# Side-chain changes in an antibody Fv modelled against a Variovorax DUF1508 protein

An isoleucine, a hydrophobic residue set in a loop among charged and polar neighbors, is the most distinctive feature of this site on a DUF1508 domain-containing protein from Variovorax. Every structure, gain, loss and tie described here was estimated by computation rather than measured.

Target: MPKSKTDPTPRSAMRFVVFMDINRRWYWELRSEDDQVVAKCQMGFADKAQALESINRVRTSAPKSLIFDPIGTLVDRT

Starting Fv: VH: DVQLKQSGSSLVQPSQSLSVTCTVSGFSLTSYNVHWVRQSPGKGLEWLGVIYYDGGTRYNAAFISRLSITKDNSKSQVFFKMNSLQARDTAIYYCARFGSYDYDKPALDYWGQGTSVTVSS VL: DIQVTQTPSSLSASLGGKVTITCKTSQDVSGRVAWYQHKPGKGPRLLIHYASSLAPGIPSRFSGSGSGRDYSFSISNLEPEDIATYYCLQNYPTITFGGGTKLEIK

Backbone model:
Amino acid sequence: MPKSKTDPTPRSAMRFVVFMDINRRWYWELRSEDDQVVAKCQMGFADKAQALESINRVRTSAPKSLIFDPIGTLVDRT
Amino acid sequence: DVQLKQSGSSLVQPSQSLSVTCTVSGFSLTSYNVHWVRQSPGKGLEWLGVIYYDGGTRYNAAFISRLSITKDNSKSQVFFKMNSLQARDTAIYYCARFGSYDYDKPALDYWGQGTSVTVSS
Amino acid sequence: DIQVTQTPSSLSASLGGKVTITCKTSQDVSGRVAWYQHKPGKGPRLLIHYASSLAPGIPSRFSGSGSGRDYSFSISNLEPEDIATYYCLQNYPTITFGGGTKLEIK
Repeated sequence: MPKSKTDPTPRSAMRFVVFMDINRRWYWELRSEDDQVVAKCQMGFADKAQALESINRVRTSAPKSLIFDPIGTLVDRT
Repeated sequence: DVQLKQSGSSLVQPSQSLSVTCTVSGFSLTSYNVHWVRQSPGKGLEWLGVIYYDGGTRYNAAFISRLSITKDNSKSQVFFKMNSLQARDTAIYYCARFGSYDYDKPALDYWGQGTSVTVSS
Repeated sequence: DIQVTQTPSSLSASLGGKVTITCKTSQDVSGRVAWYQHKPGKGPRLLIHYASSLAPGIPSRFSGSGSGRDYSFSISNLEPEDIATYYCLQNYPTITFGGGTKLEIK
């Protein structure tokens, strides 16, 4: 086994955070490295598993998503 | 017709306990969470704790050692007790309902009229 | 702890006018901000929840907006019954209130 440091998980520019609020509803947020909220779930979830499932749907789908304006025209990605 | 009615004002000696009863109508304590908040001259509004529909509780860390919230669902009453009061605990104490579980807009939507508590110095 | 800075602490305005009150939070609270009207001898009254949604029965002359760390609340067409103290509240994930704004109508 090399003594190379197993690099710690690289610092992500963004990370998902899942939390429970004071009324025991579950939410997620996507936060930048400076702790700004970049994206969040629209509504809360009854349990943590549902929030995590929502996160997984975003993680698997977002990289392939196209960008449209409200009329349905594809936005130029320059 | 949602209402929360609180027991009346109190004058409390230092180190004594405060008890406030919040009697609710127009909703069931088995379906809604009830929070306690106080308003003091020095700190304005402060959240104190919550009793959940199922009887569980959570308290503000600053008050957890001296705060107890209980309820009697059949009497539609929530009981607030705080021990070891000092002058800084002089405030108006409120009970308030948090919106229903199936309504995903987190707010204290109905409040009691307040209970004025004075701790003699 | 999340700090909530509400400004101004007091303001005076004319009947029929418009006022705006601001709350700034020490971190992004994801729009979890509510606005309350408070009159002496009564409990606070919910006006706005989730930053911009009108509570049931509240007239549309009350409005809220904002995101992230910056939230605003406005009253248009001021009426005499609007004399009160106004508070913001954030609940991400605990509950913290702003310091309040006393509104007088001259």

HC and LC mark the antibody's heavy and light chains, each numbered sequentially; residues without a prefix belong to the target. Each trial was compared with the parent sequence, the best design up to that point.

1. HC Y53I in CDR-H2 and HC F98L in CDR-H3 replaced aromatic rings with aliphatic side chains. The starting Fv had no reliable placement on the target, so its contacts were unknown. The pair was predicted to be neutral and was not kept. HC Leu98 lay against Asn23, while HC Ile53 found no consistent partner.

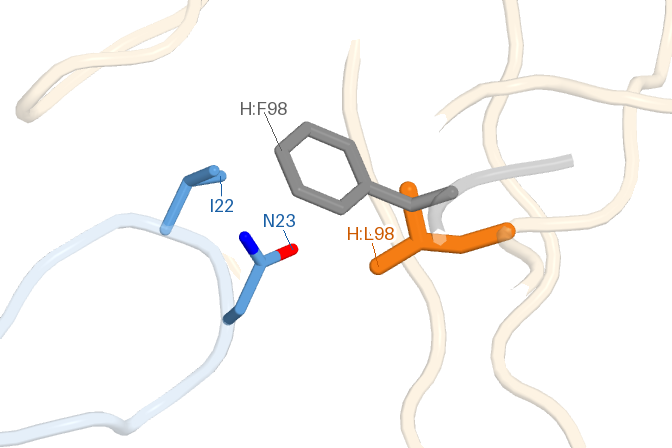
HC F98L near Ile22 and Asn23, with the old side chain gray, the new one orange and target residues blue. Throughout, dashed lines are the polar contacts of just the one model drawn; the description keeps to bonds found in a majority of the models.

2. HC N33W and Y52R were combined with LC G31L and Y92G, again without known prior contacts. This variant underperformed in silico. It could not be placed reliably either, leaving the decline unexplained.

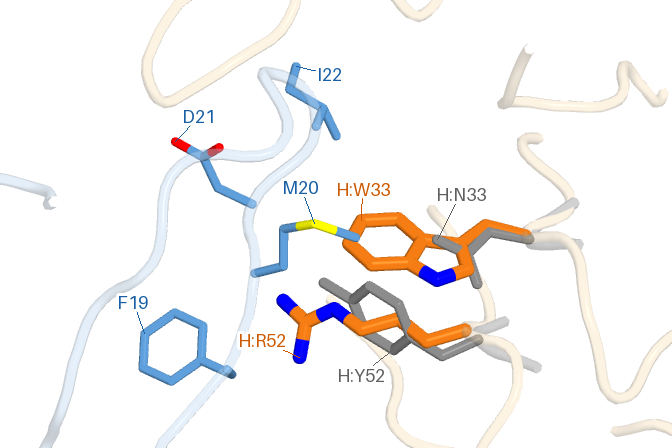
HC Y52R and N33W near target residues Phe19 to Ile22, with the old binder superposed on the new pose.

3. Side chains shrank or changed polarity in HC V50T and D104G and LC D28G and Y92S. Predicted affinity was essentially unchanged, and the parent sequence stayed. The binding mode remained undefined.

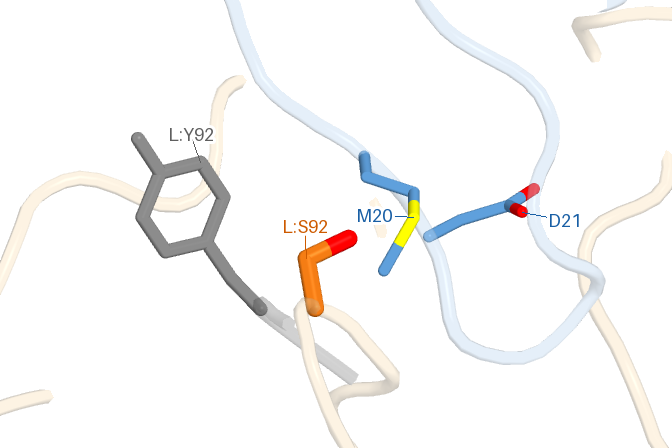
LC Y92S near Met20 and Asp21, with the old binder overlaid on the new pose.

4. HC F98L returned, now with LC Y92H in CDR-L3. The modelled interaction became much stronger, and this became the parent sequence. HC Leu98 rested on Asn23, while LC His92 packed against Phe19 and Glu29 and hydrogen-bonded to the latter. Histidine plausibly suits this mixed aromatic and acidic patch, offering both a flat ring and a hydrogen-bond donor. The contrast with trial 1 points toward it, although it was never tested alone.

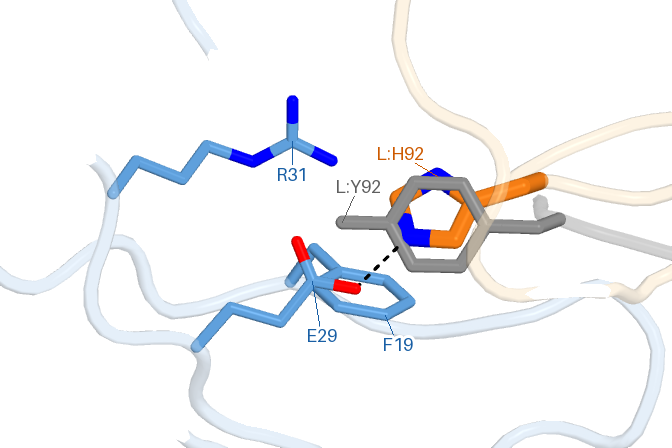
LC Y92H beside Phe19, Glu29 and Arg31.

5. HC Y52R replaced a tyrosine that hydrogen-bonded to the Ile22 backbone and packed on Asn23 and Arg24. LC R32N removed a salt bridge to Asp21 and contact with Tyr27. Predicted affinity was far lower, and no dependable pose remained. Arginine near Arg24 may have been repelled, and asparagine could not supply the charge that had paired with Asp21.

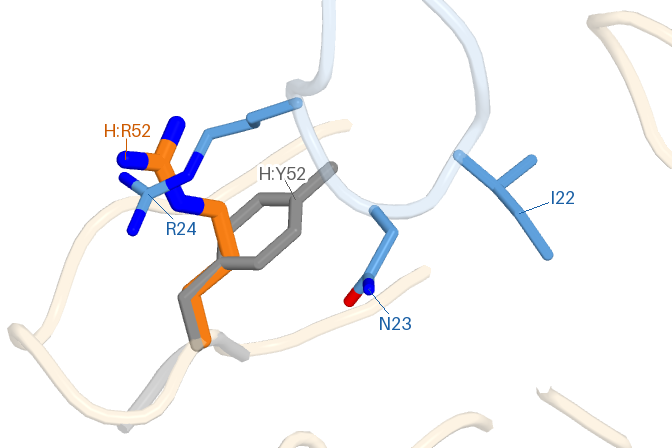
HC Y52R near Ile22, Asn23 and Arg24, with the variant superposed on the parent's pose.

6. HC Y52E and D104F accompanied LC Q27R and T94L. Besides HC Tyr52, these replaced HC Asp104, which bonded to Arg25, Tyr27 and the Gly44 backbone; LC Gln27, which grazed Asp35; and LC Thr94, which packed on Ile22. The set was computed to be strongly unfavorable. HC Glu52 paired with Arg24 and LC Arg27 with Asp35, but the latter also approached Arg15 and Arg31. HC Phe104 merely packed on Arg25 and Met43, and LC Leu94 hardly reached Ile22. Lost hydrogen bonds and like-charge crowding probably outweighed the new salt bridges.

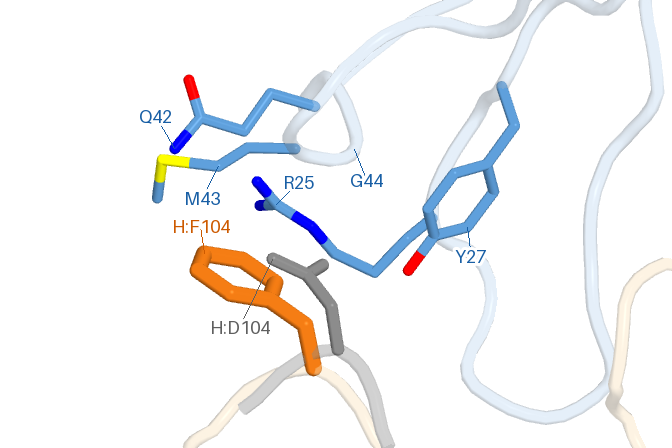
HC D104F among Arg25, Tyr27, Met43 and Gly44.

7. CDR-H3 received HC G99I, S100E, Y103D and D104H. The first two positions had no stable contacts, HC Tyr103 lay on Arg25, and HC Asp104 formed a salt bridge with it. The combination outperformed the parent sequence in silico and replaced it. HC Glu100 hydrogen-bonded to Asn23, despite sitting near Asp21. HC Asp103 bonded through its backbone to Arg25 and touched Met43, HC His104 packed on Tyr27 and Met43, and HC Ile99 remained unengaged. An acidic loop may suit this arginine-bearing surface, but no single change can be credited.

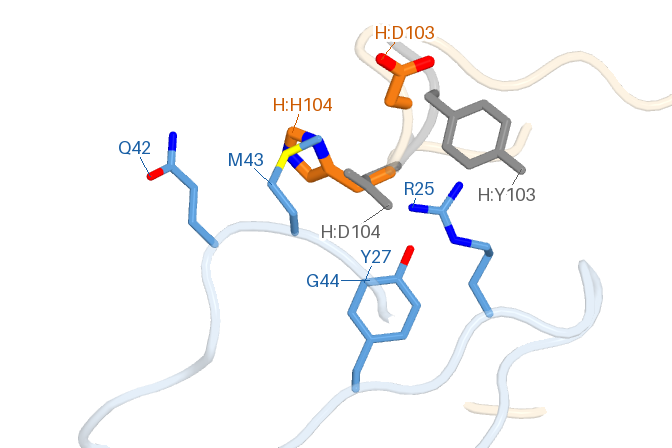
HC D104H and Y103D beside Arg25, Tyr27 and Met43.

8. HC D103Y restored tyrosine at the contact with Arg25 and Met43, while LC H92G removed the ring facing Phe19 and Glu29. The modelled interaction weakened sharply. HC Tyr103 spread over Tyr27 and Gln42 to Gly44, and LC Gly92 made a backbone bond to Ile22, but HC Leu98 and HC Glu100 lost their contacts with Asn23. The new contacts apparently could not replace the old arrangement.

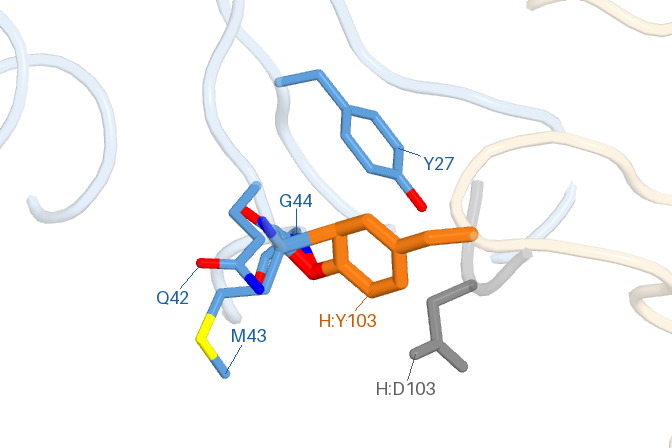
HC D103Y near Tyr27, Gln42, Met43 and Gly44, with the old binder overlaid on the new pose.

9. HC N33Q lengthened a hydrogen-bond partner of Asn23, and HC Y52S removed the ring beside the Ile22 loop. HC D103E and H104Q altered the contacts with Arg25, Tyr27 and Met43. Together they were predicted to be highly deleterious, and the pose became uncertain. Side-chain length and ring shape may matter here as well as polarity.

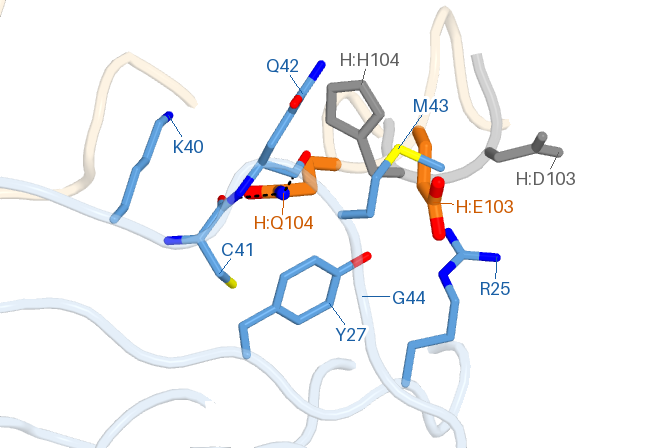
HC H104Q and D103E near Arg25, Tyr27, Lys40 and Met43.

10. HC D54G removed a salt bridge to Arg24. LC D28T replaced a CDR-L1 aspartate that hydrogen-bonded with Arg31 and the Val37 backbone. The variant underperformed badly in silico and had no reliable placement. Losing acidic groups near two target arginines is a plausible cause.

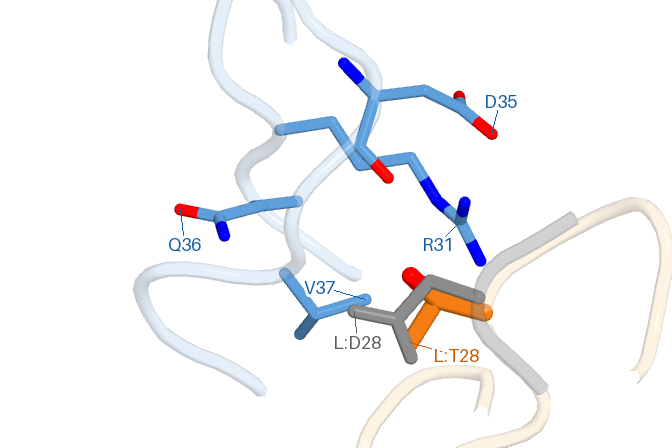
LC D28T near Arg31, Asp35, Gln36 and Val37, with the variant placed on the parent's pose.

11. HC D54G was next paired with HC L98K, which charged a position packing on Asn23. Predicted affinity dropped steeply, again without a trustworthy pose. The shared loss of the Arg24 bridge casts suspicion on HC D54G, although a partly buried lysine could also be costly.

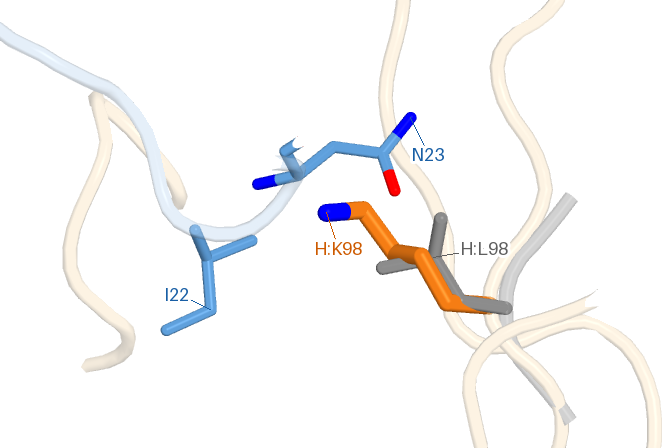
HC L98K near Ile22 and Asn23, with the variant superposed on the parent's pose.

12. HC P106I replaced a proline that only brushed Asp21 and Asn23, and LC S53T altered a CDR-L2 residue without lasting contacts. The pair was predicted to be beneficial and was carried forward. HC Ile106 packed on Asn23, while LC Thr53 stayed unengaged. HC Asp103 gained a salt bridge to Arg25 and a bond to the Gly44 backbone, HC His104 bonded through its backbone to Tyr27, and HC Glu100 no longer crowded Asp21. Releasing the proline's constraint may have let CDR-H3 settle, though that change was not isolated.

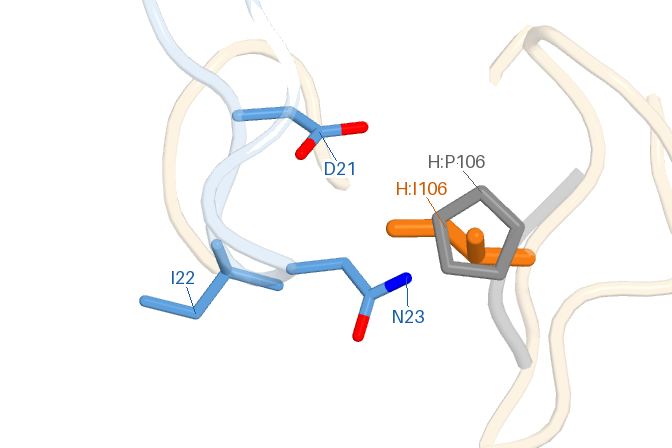
HC P106I beside Asp21, Ile22 and Asn23.

13. HC D54L and I106L changed partners of Arg24 and Asn23. LC D28R reversed a charge next to Arg31, and LC P93W replaced a proline whose backbone bonded to that of Ile22. The modelled interaction was much weaker, with no credible pose. Lost charge pairing, repulsion or tryptophan's bulk could each have contributed.

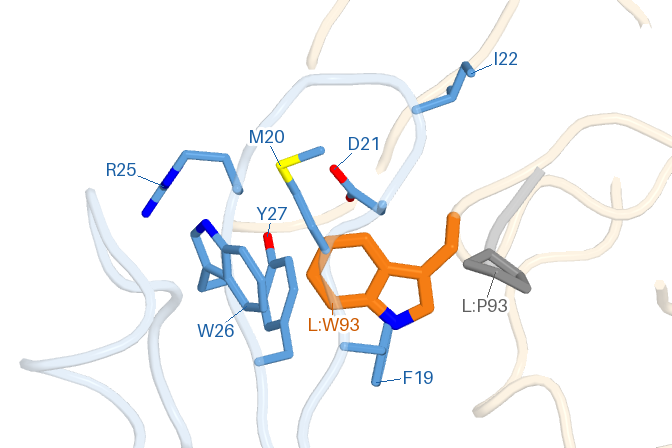
LC P93W near Phe19, Ile22 and Tyr27, with the variant laid over the parent's pose.

14. HC N33F and H104Y were joined by LC D28I and S30D. The old residues hydrogen-bonded, respectively, with Asn23; Tyr27, Cys41 and Gln42; Arg31 and Val37; and Lys40. These changes were computed to be very unfavorable. HC Phe33 only packed on Asn23, HC Tyr104 lost the Gln42 bond, and LC Ile28 lost Val37. LC Asp30 paired with Lys40 but neared Glu29, and HC Trp47 and HC Arg58 stopped packing on Ile22. One new salt bridge seemingly could not offset these losses.

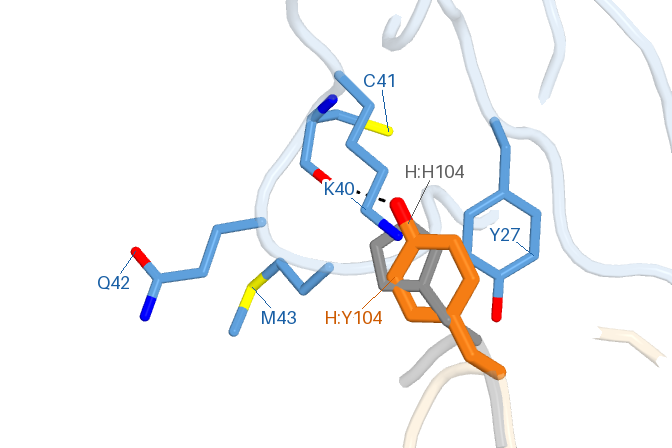
HC H104Y beside Tyr27, Lys40, Cys41 and Gln42.

15. HC L98M and I106V altered the packing on Asn23, while HC E100N and D103H removed the acids paired with Arg25. Predicted affinity fell far below that of the parent sequence. HC Met98 shifted to Ile22, HC Asn100 and HC Val106 made only glancing contacts, and HC His103 bonded through its backbone to Tyr27. Leaving Arg25 without these counter-charges probably contributed.

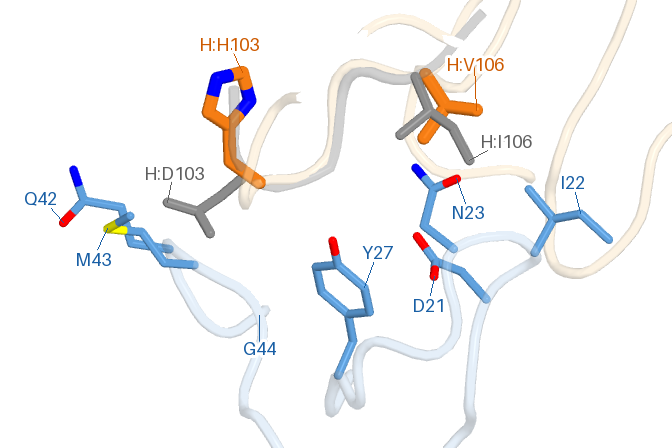
HC D103H and I106V near Ile22, Asn23, Tyr27 and Met43.

16. HC H35T and LC I95T shortened residues packing on Ile22. HC D103V removed an Arg25 salt bridge, and LC R32K replaced the partner of Phe19 and Asp21. The prediction was strongly deleterious. HC Thr35 and LC Lys32 had no steady contacts, LC Thr95 scarcely reached Ile22, and HC Val103 kept only Met43. Smaller side chains probably loosened the enclosure of Ile22, and lysine did not reproduce arginine's contacts despite sharing its charge.

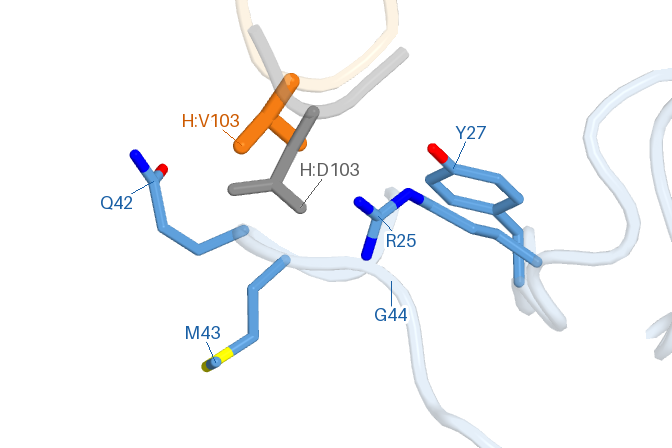
HC D103V near Arg25, Tyr27, Met43 and Gly44.

The best design came from trial 12 and far outperformed the starting Fv in silico, with a confidently modelled interface. It carried HC F98L, G99I, S100E, Y103D, D104H and P106I, with LC S53T and Y92H.

Final Fv: VH: DVQLKQSGSSLVQPSQSLSVTCTVSGFSLTSYNVHWVRQSPGKGLEWLGVIYYDGGTRYNAAFISRLSITKDNSKSQVFFKMNSLQARDTAIYYCARLIEYDDHKIALDYWGQGTSVTVSS VL: DIQVTQTPSSLSASLGGKVTITCKTSQDVSGRVAWYQHKPGKGPRLLIHYASTLAPGIPSRFSGSGSGRDYSFSISNLEPEDIATYYCLQNHPTITFGGGTKLEIK

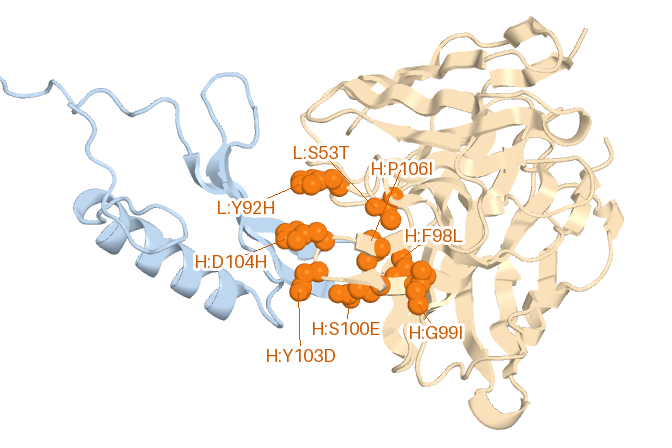
The final complex, with the target pale blue, the binder pale orange and side chains differing from the start as orange spheres.

Because changes came in groups, preferences at individual positions remain inferences. The predictions favored enclosing Ile22 with the sizeable side chains of HC His35, HC Trp47, HC Arg58 and LC Ile95, while HC Tyr52 and LC Pro93 bonded to its backbone. Asn23 was best served by aliphatic packing from HC Leu98 and HC Ile106 and hydrogen bonds from HC Asn33 and HC Glu100.

Around this center, the models favored acids at HC 54 for Arg24, at HC 100 and 103 for Arg25, and at LC 28 near Arg31 and Val37, with arginine at LC 32 for Asp21. Histidines suited the mixed patches, LC 92 at Phe19 and Glu29 and HC 104 along Tyr27 and Lys40 to Gln42. Neutral hydroxyls at LC 30 and 50 met Lys40. The predictions argued against removing these charge partners, replacing HC Tyr52, shrinking the walls around Ile22, or adding a salt bridge that also brings like charges together.